User: A glutamate on a loop of my target, a DUF2141 domain-containing protein from Alteromonadales, sits amid several nanobody side chains. What does this interface look like?

Target: MNKLQGLMFASMTLMATAAVADEGHELTVVVTGVSSAEGNIRAVLCQEDEQFPNVCEIRQVVPAAEGTVKIVFPDIPAGEYAFAAFHDANDDQRLNFSQNGMPAEGLIFSQDAMGRMGPPNFQDSAFELTDDQRILAAARYFE

Starting nanobody: DVQLQASGGGSVQAGGSLRLSCVASQNLSIFSALGWYRQVPGSQRERVALIYLDDTLYAGSVEGRFTISRDNAKNSIYLQMNNLKPEDSAVYYCRAYDKRIYWGQGTQVTVSS

Structure prediction before any mutation:
Amino acid sequence: MNKLQGLMFASMTLMATAAVADEGHELTVVVTGVSSAEGNIRAVLCQEDEQFPNVCEIRQVVPAAEGTVKIVFPDIPAGEYAFAAFHDANDDQRLNFSQNGMPAEGLIFSQDAMGRMGPPNFQDSAFELTDDQRILAAARYFE
Amino acid sequence: DVQLQASGGGSVQAGGSLRLSCVASQNLSIFSALGWYRQVPGSQRERVALIYLDDTLYAGSVEGRFTISRDNAKNSIYLQMNNLKPEDSAVYYCRAYDKRIYWGQGTQVTVSS
Repeated sequence: MNKLQGLMFASMTLMATAAVADEGHELTVVVTGVSSAEGNIRAVLCQEDEQFPNVCEIRQVVPAAEGTVKIVFPDIPAGEYAFAAFHDANDDQRLNFSQNGMPAEGLIFSQDAMGRMGPPNFQDSAFELTDDQRILAAARYFE
Repeated sequence: DVQLQASGGGSVQAGGSLRLSCVASQNLSIFSALGWYRQVPGSQRERVALIYLDDTLYAGSVEGRFTISRDNAKNSIYLQMNNLKPEDSAVYYCRAYDKRIYWGQGTQVTVSS
């Protein structure tokens, strides 16, 4: 007489499948809608206690390409980040503005964030990095 | 290959001062950012101070007490820590950025009440 014991798989005494602390992750930002291959895409990856989007430690510069550009940030600690970039088409390393005060160059923000009276704040653009990750962000041009 | 060597940690009583040093194996001009981070057991490393080219950034908890600086001739960055508090006790790491993150070895700072 074999008694099947009821399987109490409340074995939620799981070993801590703790998030991998201190290991770096690869973040790939796929920038879409880039209008031309002129110049470079200049990007920052910021944490909340930095000065998003202007003054942040982690930066990348990649050649522009029409359509889609991938920007890779290797070895990034887990945490909360915001991404910003601009299409520096004239390659002067500065965000240029037109006569009406609007950006003259393409802007890119994570979460496709938009500001009310200027650039979005960190919270509007924020995302969590917990593993190797790919995010999309669309370039926006002002005329 | 980039190497960063931090030193200058130690034990001090509250209200005291320490100066941390970090020597880079390469010219500091290749880095777009240089900084100091700290870690207490069980927590992630947190930023303490950061130099960009023309700017500095401090954690709110250390602003006015800590000063980051650099000496390009010695390939060194420094953290002057004044008016130390017990909550400043941590392992301190220097960090440099050029296309990727480079970490130094930690140096222990212990502040006793």

Model: All structures and binding effects here are predicted, and none is an experimental result. Numbering runs sequentially along each chain, with no antibody scheme.

That glutamate is target Glu57. It forms a salt bridge with binder Arg95, hydrogen-bonds to binder Tyr37, and touches binder Ala33, Leu50 and Tyr52. Nearby, binder Arg47 pairs with target Asp49 and Glu50, while CDR3 meets the target strand at Arg59 and Gln60. This design is our first reference, and a variant replaces the reference only by improving on it.

User: Round one mutates the binder with Tyr97Glu/Lys99Arg. What happens?

Model: In CDR3, Tyr97 rests against target Ile58 and Arg59 and hydrogen-bonds to the latter's backbone, while the Lys99 backbone bonds to target Gln60. Predicted affinity decreases sharply, and no reliable complex emerges. Glutamate probably replaces the ring poorly near an acidic loop, though the mutations are not tested separately.

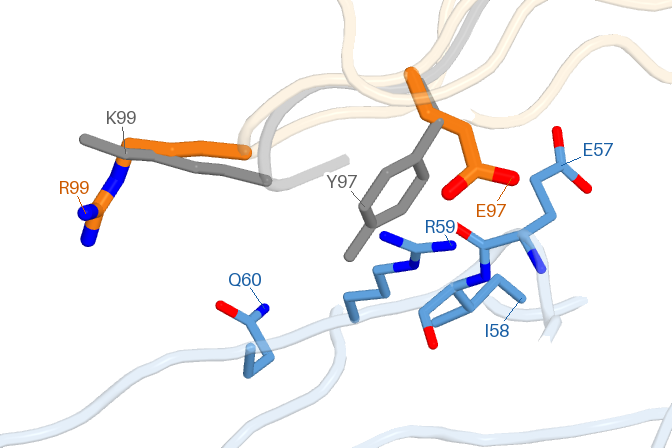
Tyr97Glu/Lys99Arg is overlaid on the reference pose, with old side chains gray, new ones orange, and target Glu57 to Gln60 blue. The close-ups each come from a single predicted structure, whose polar contacts are dashed; some don't hold up in repeat predictions, and the text doesn't count them.

User: What about Leu28Ile/Ala33Pro/Tyr97Arg?

Model: In CDR1, Leu28 has no lasting target contact and Ala33 touches target Glu57; Tyr97 lies along the target strand. There is a large decrease in predicted affinity, with the binder's placement uncertain. One possible cause is repulsion between the new arginine and target Arg59.

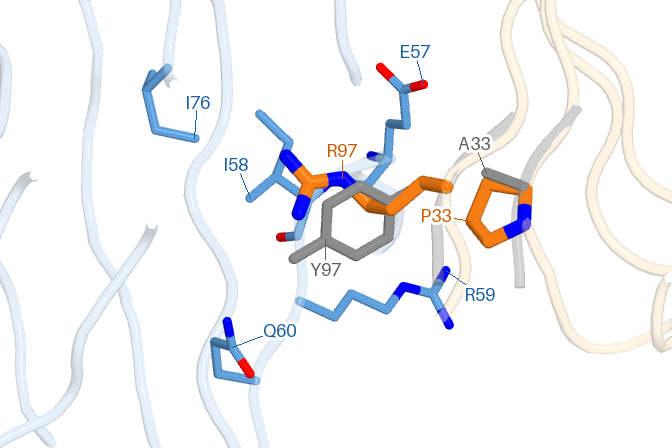
Ala33Pro/Tyr97Arg is overlaid on the reference pose near target Glu57, Ile58 and Arg59.

User: And Tyr52Ile/Lys99Gln?

Model: Tyr52, in CDR2, covers target Val55, Cys56 and Glu57 and hydrogen-bonds to target Glu50 and the Val55 backbone. Lys99 bonds through its backbone to target Gln60. Predicted affinity increases, making this the reference.

Ile52 keeps the packing without the hydrogen bonds, and Gln99 keeps the backbone bond. Binder Asp55 now touches target Val55, and binder Leu57 reaches target Gln51. The smaller isoleucine may let CDR2 settle closer, but either mutation could be responsible.

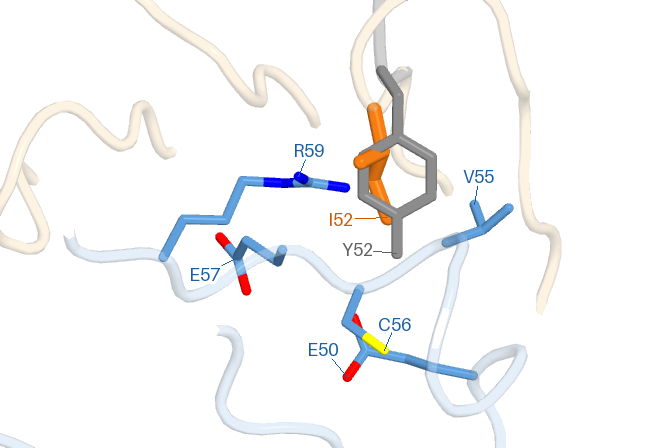
Tyr52Ile is shown with target Glu50, Val55, Cys56 and Glu57.

User: How does Ala33Val/Ile52Tyr/Tyr97Arg fare?

Model: All three old residues touch target Glu57 in this reference, and Tyr97 still holds the strand. Predicted affinity decreases steeply, leaving no dependable structure. Tyr52 is compatible with docking in the starting design, so suspicion falls more on the other two mutations.

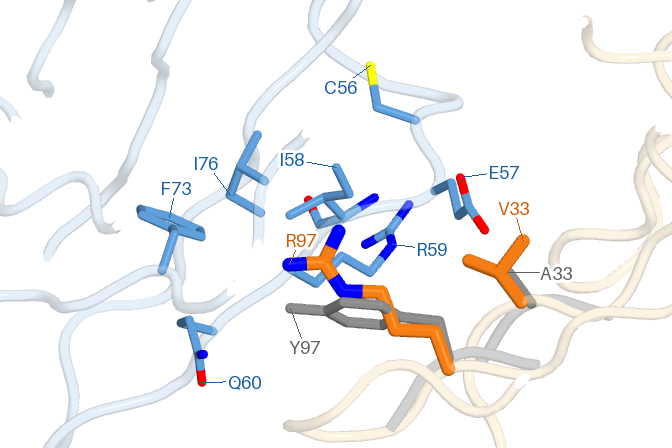
Ala33Val/Tyr97Arg is superimposed on the reference pose beside target Cys56 to Gln60.

User: What does Ile52Tyr/Leu57Ser/Tyr97Arg do?

Model: Ile52 covers target Val55 to Glu57, binder Leu57 touches target Glu50 and Gln51, and Tyr97 spans target Glu57 to Arg59. The decrease in predicted affinity is large, and docking is unresolved. Arg97 is a recurring suspect, although serine could also sacrifice CDR2 packing.

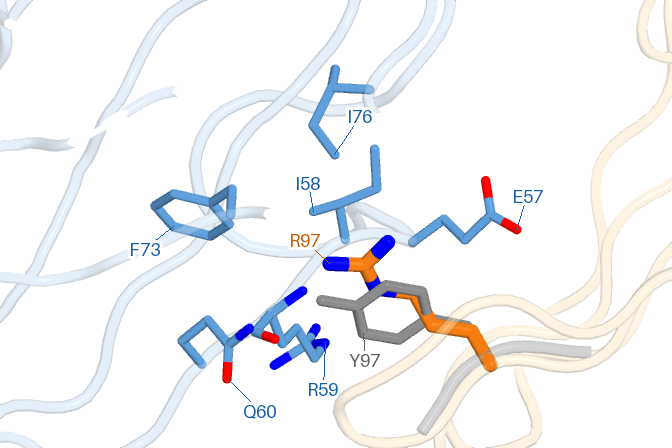
Tyr97Arg is laid onto the reference pose by target Glu57, Ile58 and Arg59.

User: And Ala33Pro/Tyr97Gln/Gln99Thr?

Model: Ala33 meets target Glu57, Tyr97 lies over target Glu57 to Arg59, and the Gln99 backbone bonds to target Gln60. Predicted affinity decreases greatly, with no trustworthy arrangement. Glutamine is neutral, so losing the ring may matter more than adding charge.

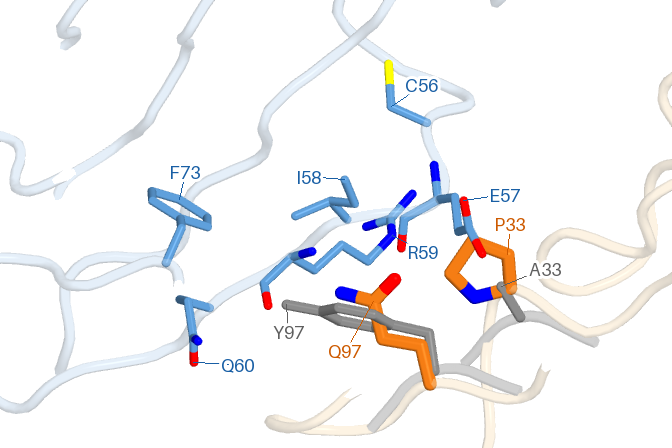
Ala33Pro/Tyr97Gln is overlaid on the reference pose near target Cys56 to Gln60.

User: What comes of Leu57Phe/Tyr97Gln/Ile101Leu?

Model: Binder Leu57 contacts target Glu50 and Gln51, Tyr97 holds the strand, and Ile101 in CDR3 touches target Pro77. Again predicted affinity decreases sharply. The new contacts cannot be assigned with confidence, but the missing ring at binder position 97 remains a plausible cause.

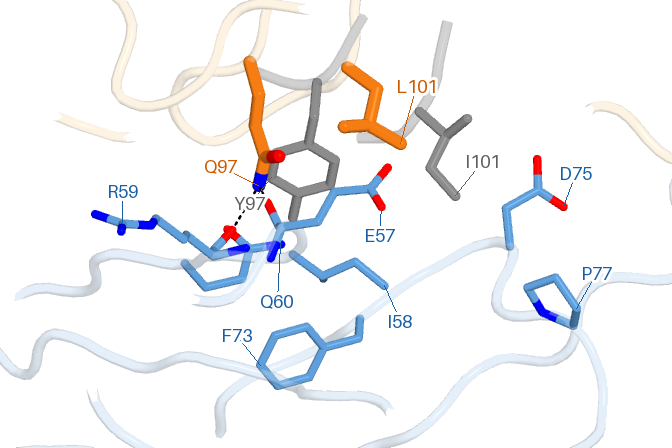
Tyr97Gln/Ile101Leu appears with target Ile58, Arg59 and Pro77.

User: How about Leu53Pro/Asp55Glu/Tyr97Glu?

Model: In CDR2, Leu53 only grazes target Arg59 and Asp55 touches target Val55; Tyr97 covers target Glu57 to Arg59. A large decrease in predicted affinity follows, without a credible binding mode. Besides the loss of the ring, proline might distort CDR2.

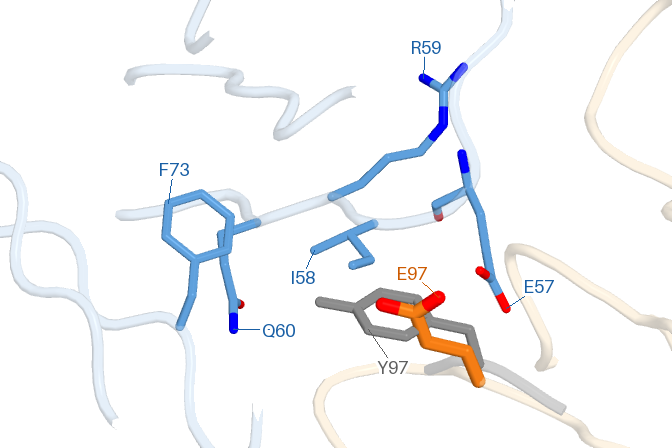
Tyr97Glu is superimposed on the reference pose beside target Glu57 to Gln60.

User: What happens with Ala33Pro/Tyr97Trp/Ile101Phe?

Model: Ala33 touches target Glu57, Tyr97 spans target Glu57 to Arg59, and Ile101 meets target Pro77. Predicted affinity increases, and all three mutations enter the reference.

Trp97 retains the packing on target Ile58 and Arg59 and the backbone hydrogen bond, and reaches target Ile76. Pro33 contacts target Glu57 and Arg59, while Phe101 moves onto target Ile58. Binder Arg47 gains a salt bridge to target Glu57, binder Ile52 shifts from that glutamate to target Arg59, and binder Arg100 loses its bridge to target Asp75. Like tyrosine, tryptophan combines an aromatic face with a hydrogen-bond donor, which probably suits this strand, though no single mutation can be credited.

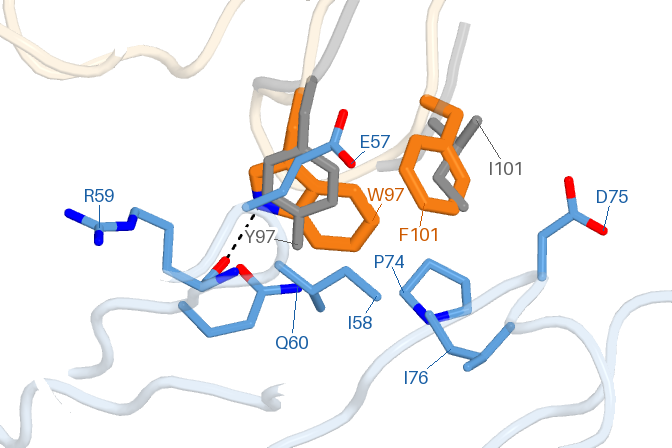
Tyr97Trp/Ile101Phe is shown with target Ile58, Arg59 and Ile76.

User: And Ser32Thr/Leu57Ile/Asp98Leu?

Model: Ser32 in CDR1 and Asp98 in CDR3 lack persistent target contacts, while binder Leu57 now touches target Glu50, Gln51 and Val55. This round brings an increase in predicted affinity and becomes the reference.

Thr32 and Leu98 also make no steady contact, binder Ile57 keeps only target Glu50 and Val55, and binder Ile52 leaves that valine. The contacts do not explain the gain.

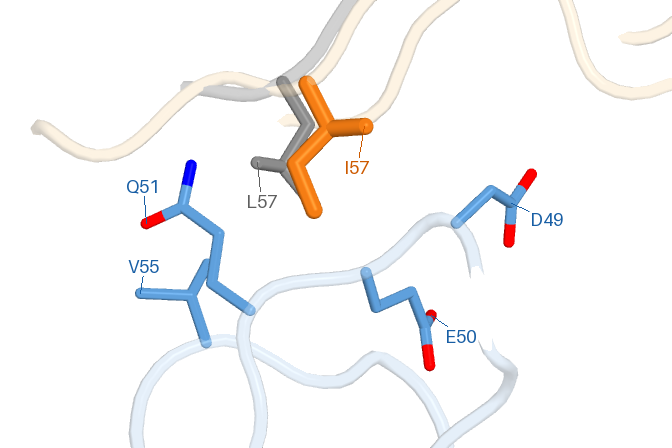
Leu57Ile appears beside target Asp49, Glu50, Gln51 and Val55.

User: What does Ile52Val/Asp55Arg/Ile57Thr do?

Model: In CDR2, Ile52 touches target Arg59, Asp55 target Val55, and Ile57 target Glu50 and Val55. Predicted affinity decreases markedly.

Binder Val52 covers target Val55 to Glu57 and binder Arg55 hydrogen-bonds to target Gln51, but binder Thr57 disengages. Binder Arg47 loses its packing against target Glu50 and its bridge to target Glu57. These losses around the acidic loop may outweigh the additions.

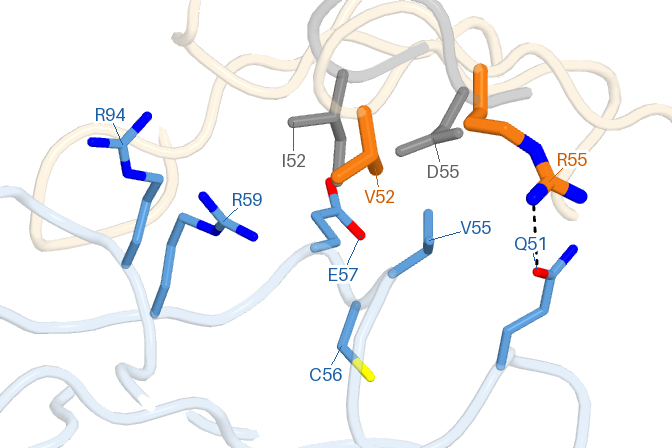
Ile52Val/Asp55Arg is shown with target Gln51, Val55, Glu57 and Arg59.

User: How does Leu53Ile/Asp55Leu/Phe101Ile compare?

Model: Leu53 has no stable contact, Asp55 meets target Val55, and Phe101 now lies against target Glu57 and Ile58. Predicted affinity decreases by a wide margin.

Binder Ile53 stays clear and Leu55 keeps target Val55, which binder Ile57 loses. Ile101 switches to target Pro77. Binder Trp97 adds target Phe73 and binder Arg100 regains its bridge to target Asp75, apparently without offsetting the packing lost by Phe101 or CDR2.

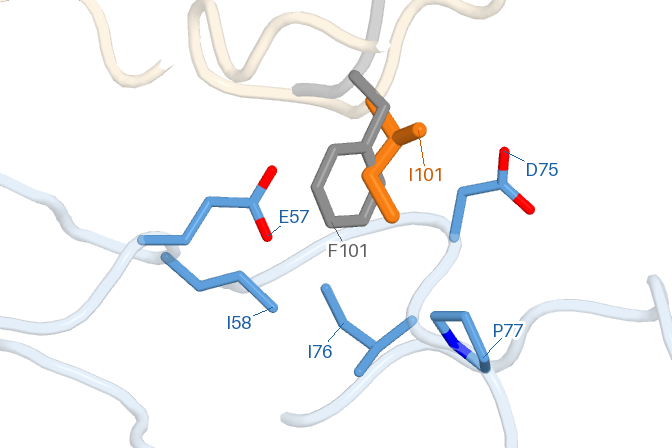
Phe101Ile appears with target Glu57, Ile58 and Pro77.

User: What about Leu53Val/Arg100Tyr?

Model: Leu53 makes no regular contact, and Arg100 in CDR3 just brushes target Pro74. The result is a steep decrease in predicted affinity.

Tyr100 settles against target Pro74 and Asp75, and CDR2 adds contacts with target Gln51 and Val55. However, binder Gln99 loses its backbone bond to target Gln60, suggesting that the new ring may pull CDR3 out of position.

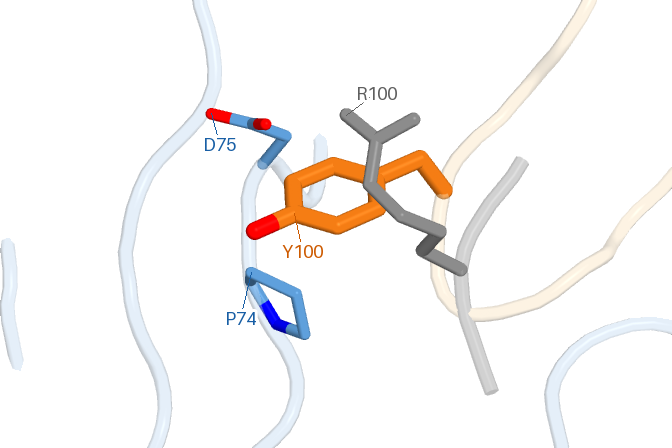
Arg100Tyr is shown beside target Pro74 and Asp75.

User: And Pro33Ala/Ile57Leu/Trp97Tyr?

Model: Pro33 contacts target Glu57 and Arg59, binder Ile57 target Glu50 and Val55, and Trp97 target Ile58, Arg59 and Ile76. With these starting residues restored, predicted affinity decreases greatly.

Tyr97 keeps the backbone bond but misses target Ile76, binder Leu57 only skims the loop, and binder Ala33 and Ile52 both lose target Arg59. Thinner packing at these spots is a likely cause, despite some new contacts elsewhere.

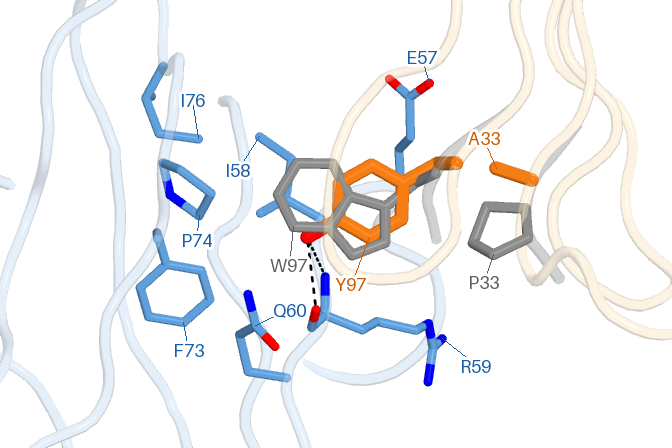
Pro33Ala/Trp97Tyr appears with target Glu57, Arg59 and Ile76.

User: What happens with Arg95Trp/Phe101Ile?

Model: Arg95, in CDR3, forms a salt bridge with target Glu57, and Phe101 touches target Glu57 and Ile58. Predicted affinity decreases sharply, and the binder cannot be reliably placed. An earlier variant with Phe101Ile still docks, which points toward the lost charge pair or tryptophan's bulk.

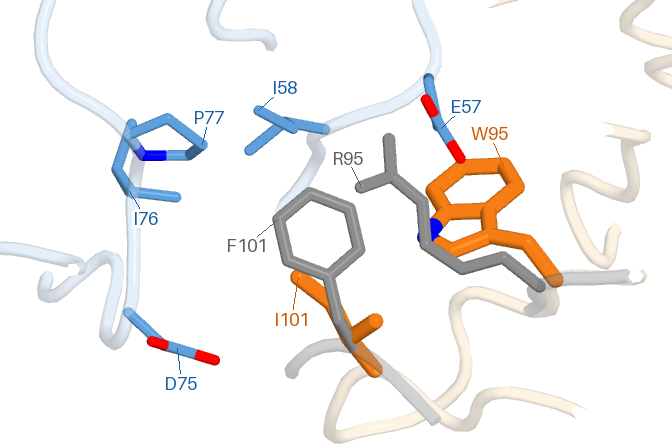
Arg95Trp/Phe101Ile is overlaid on the reference pose near target Glu57, Ile58 and Pro77.

User: Which design is best overall?

Model: The reference from round ten: DVQLQASGGGSVQAGGSLRLSCVASQNLSIFTPLGWYRQVPGSQRERVALIILDDTIYAGSVEGRFTISRDNAKNSIYLQMNNLKPEDSAVYYCRAWLQRFYWGQGTQVTVSS

It carries Ser32Thr/Ala33Pro/Tyr52Ile/Leu57Ile/Tyr97Trp/Asp98Leu/Lys99Gln/Ile101Phe. Its predicted affinity is far above that of the starting design, and its interface is modelled with confidence.

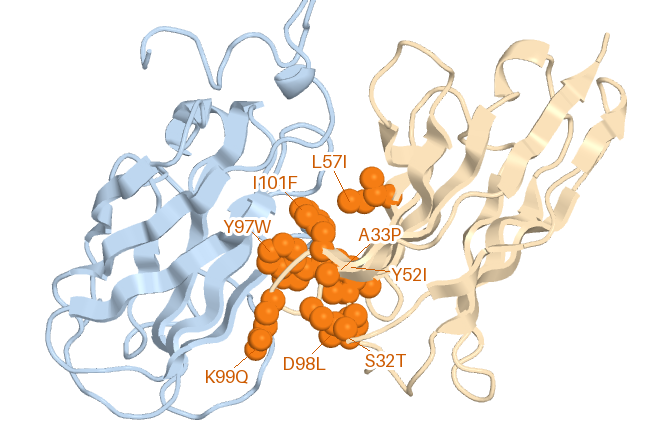
The whole final complex shows the target in pale blue and the binder in pale orange, with mutated side chains as orange spheres.

User: What does this target want from a binder?

Model: The predictions favor positive charge facing the acidic loop: binder Arg95 at target Glu57, and binder Arg47 at target Asp49, Glu50 and Glu57. Binder Tyr37 supplies a hydrogen bond to that central glutamate, while binder Pro33, Leu50 and Phe101 enclose it.

Along the strand, they favor an aromatic hydrogen-bond donor at binder position 97, with tryptophan in the best design, and an intact backbone bond from binder position 99 to target Gln60. In CDR2, the favored combination has branched hydrophobic isoleucines at 52 and 57, with Asp55 against target Val55.

They argue against glutamate, glutamine or arginine at binder position 97, small polar residues at 57, and replacing Arg95 or Phe101, although each of these is seen only alongside other mutations. They also discourage gaining contacts near target Pro74 and Asp75 at the expense of those from target Glu57 to Gln60.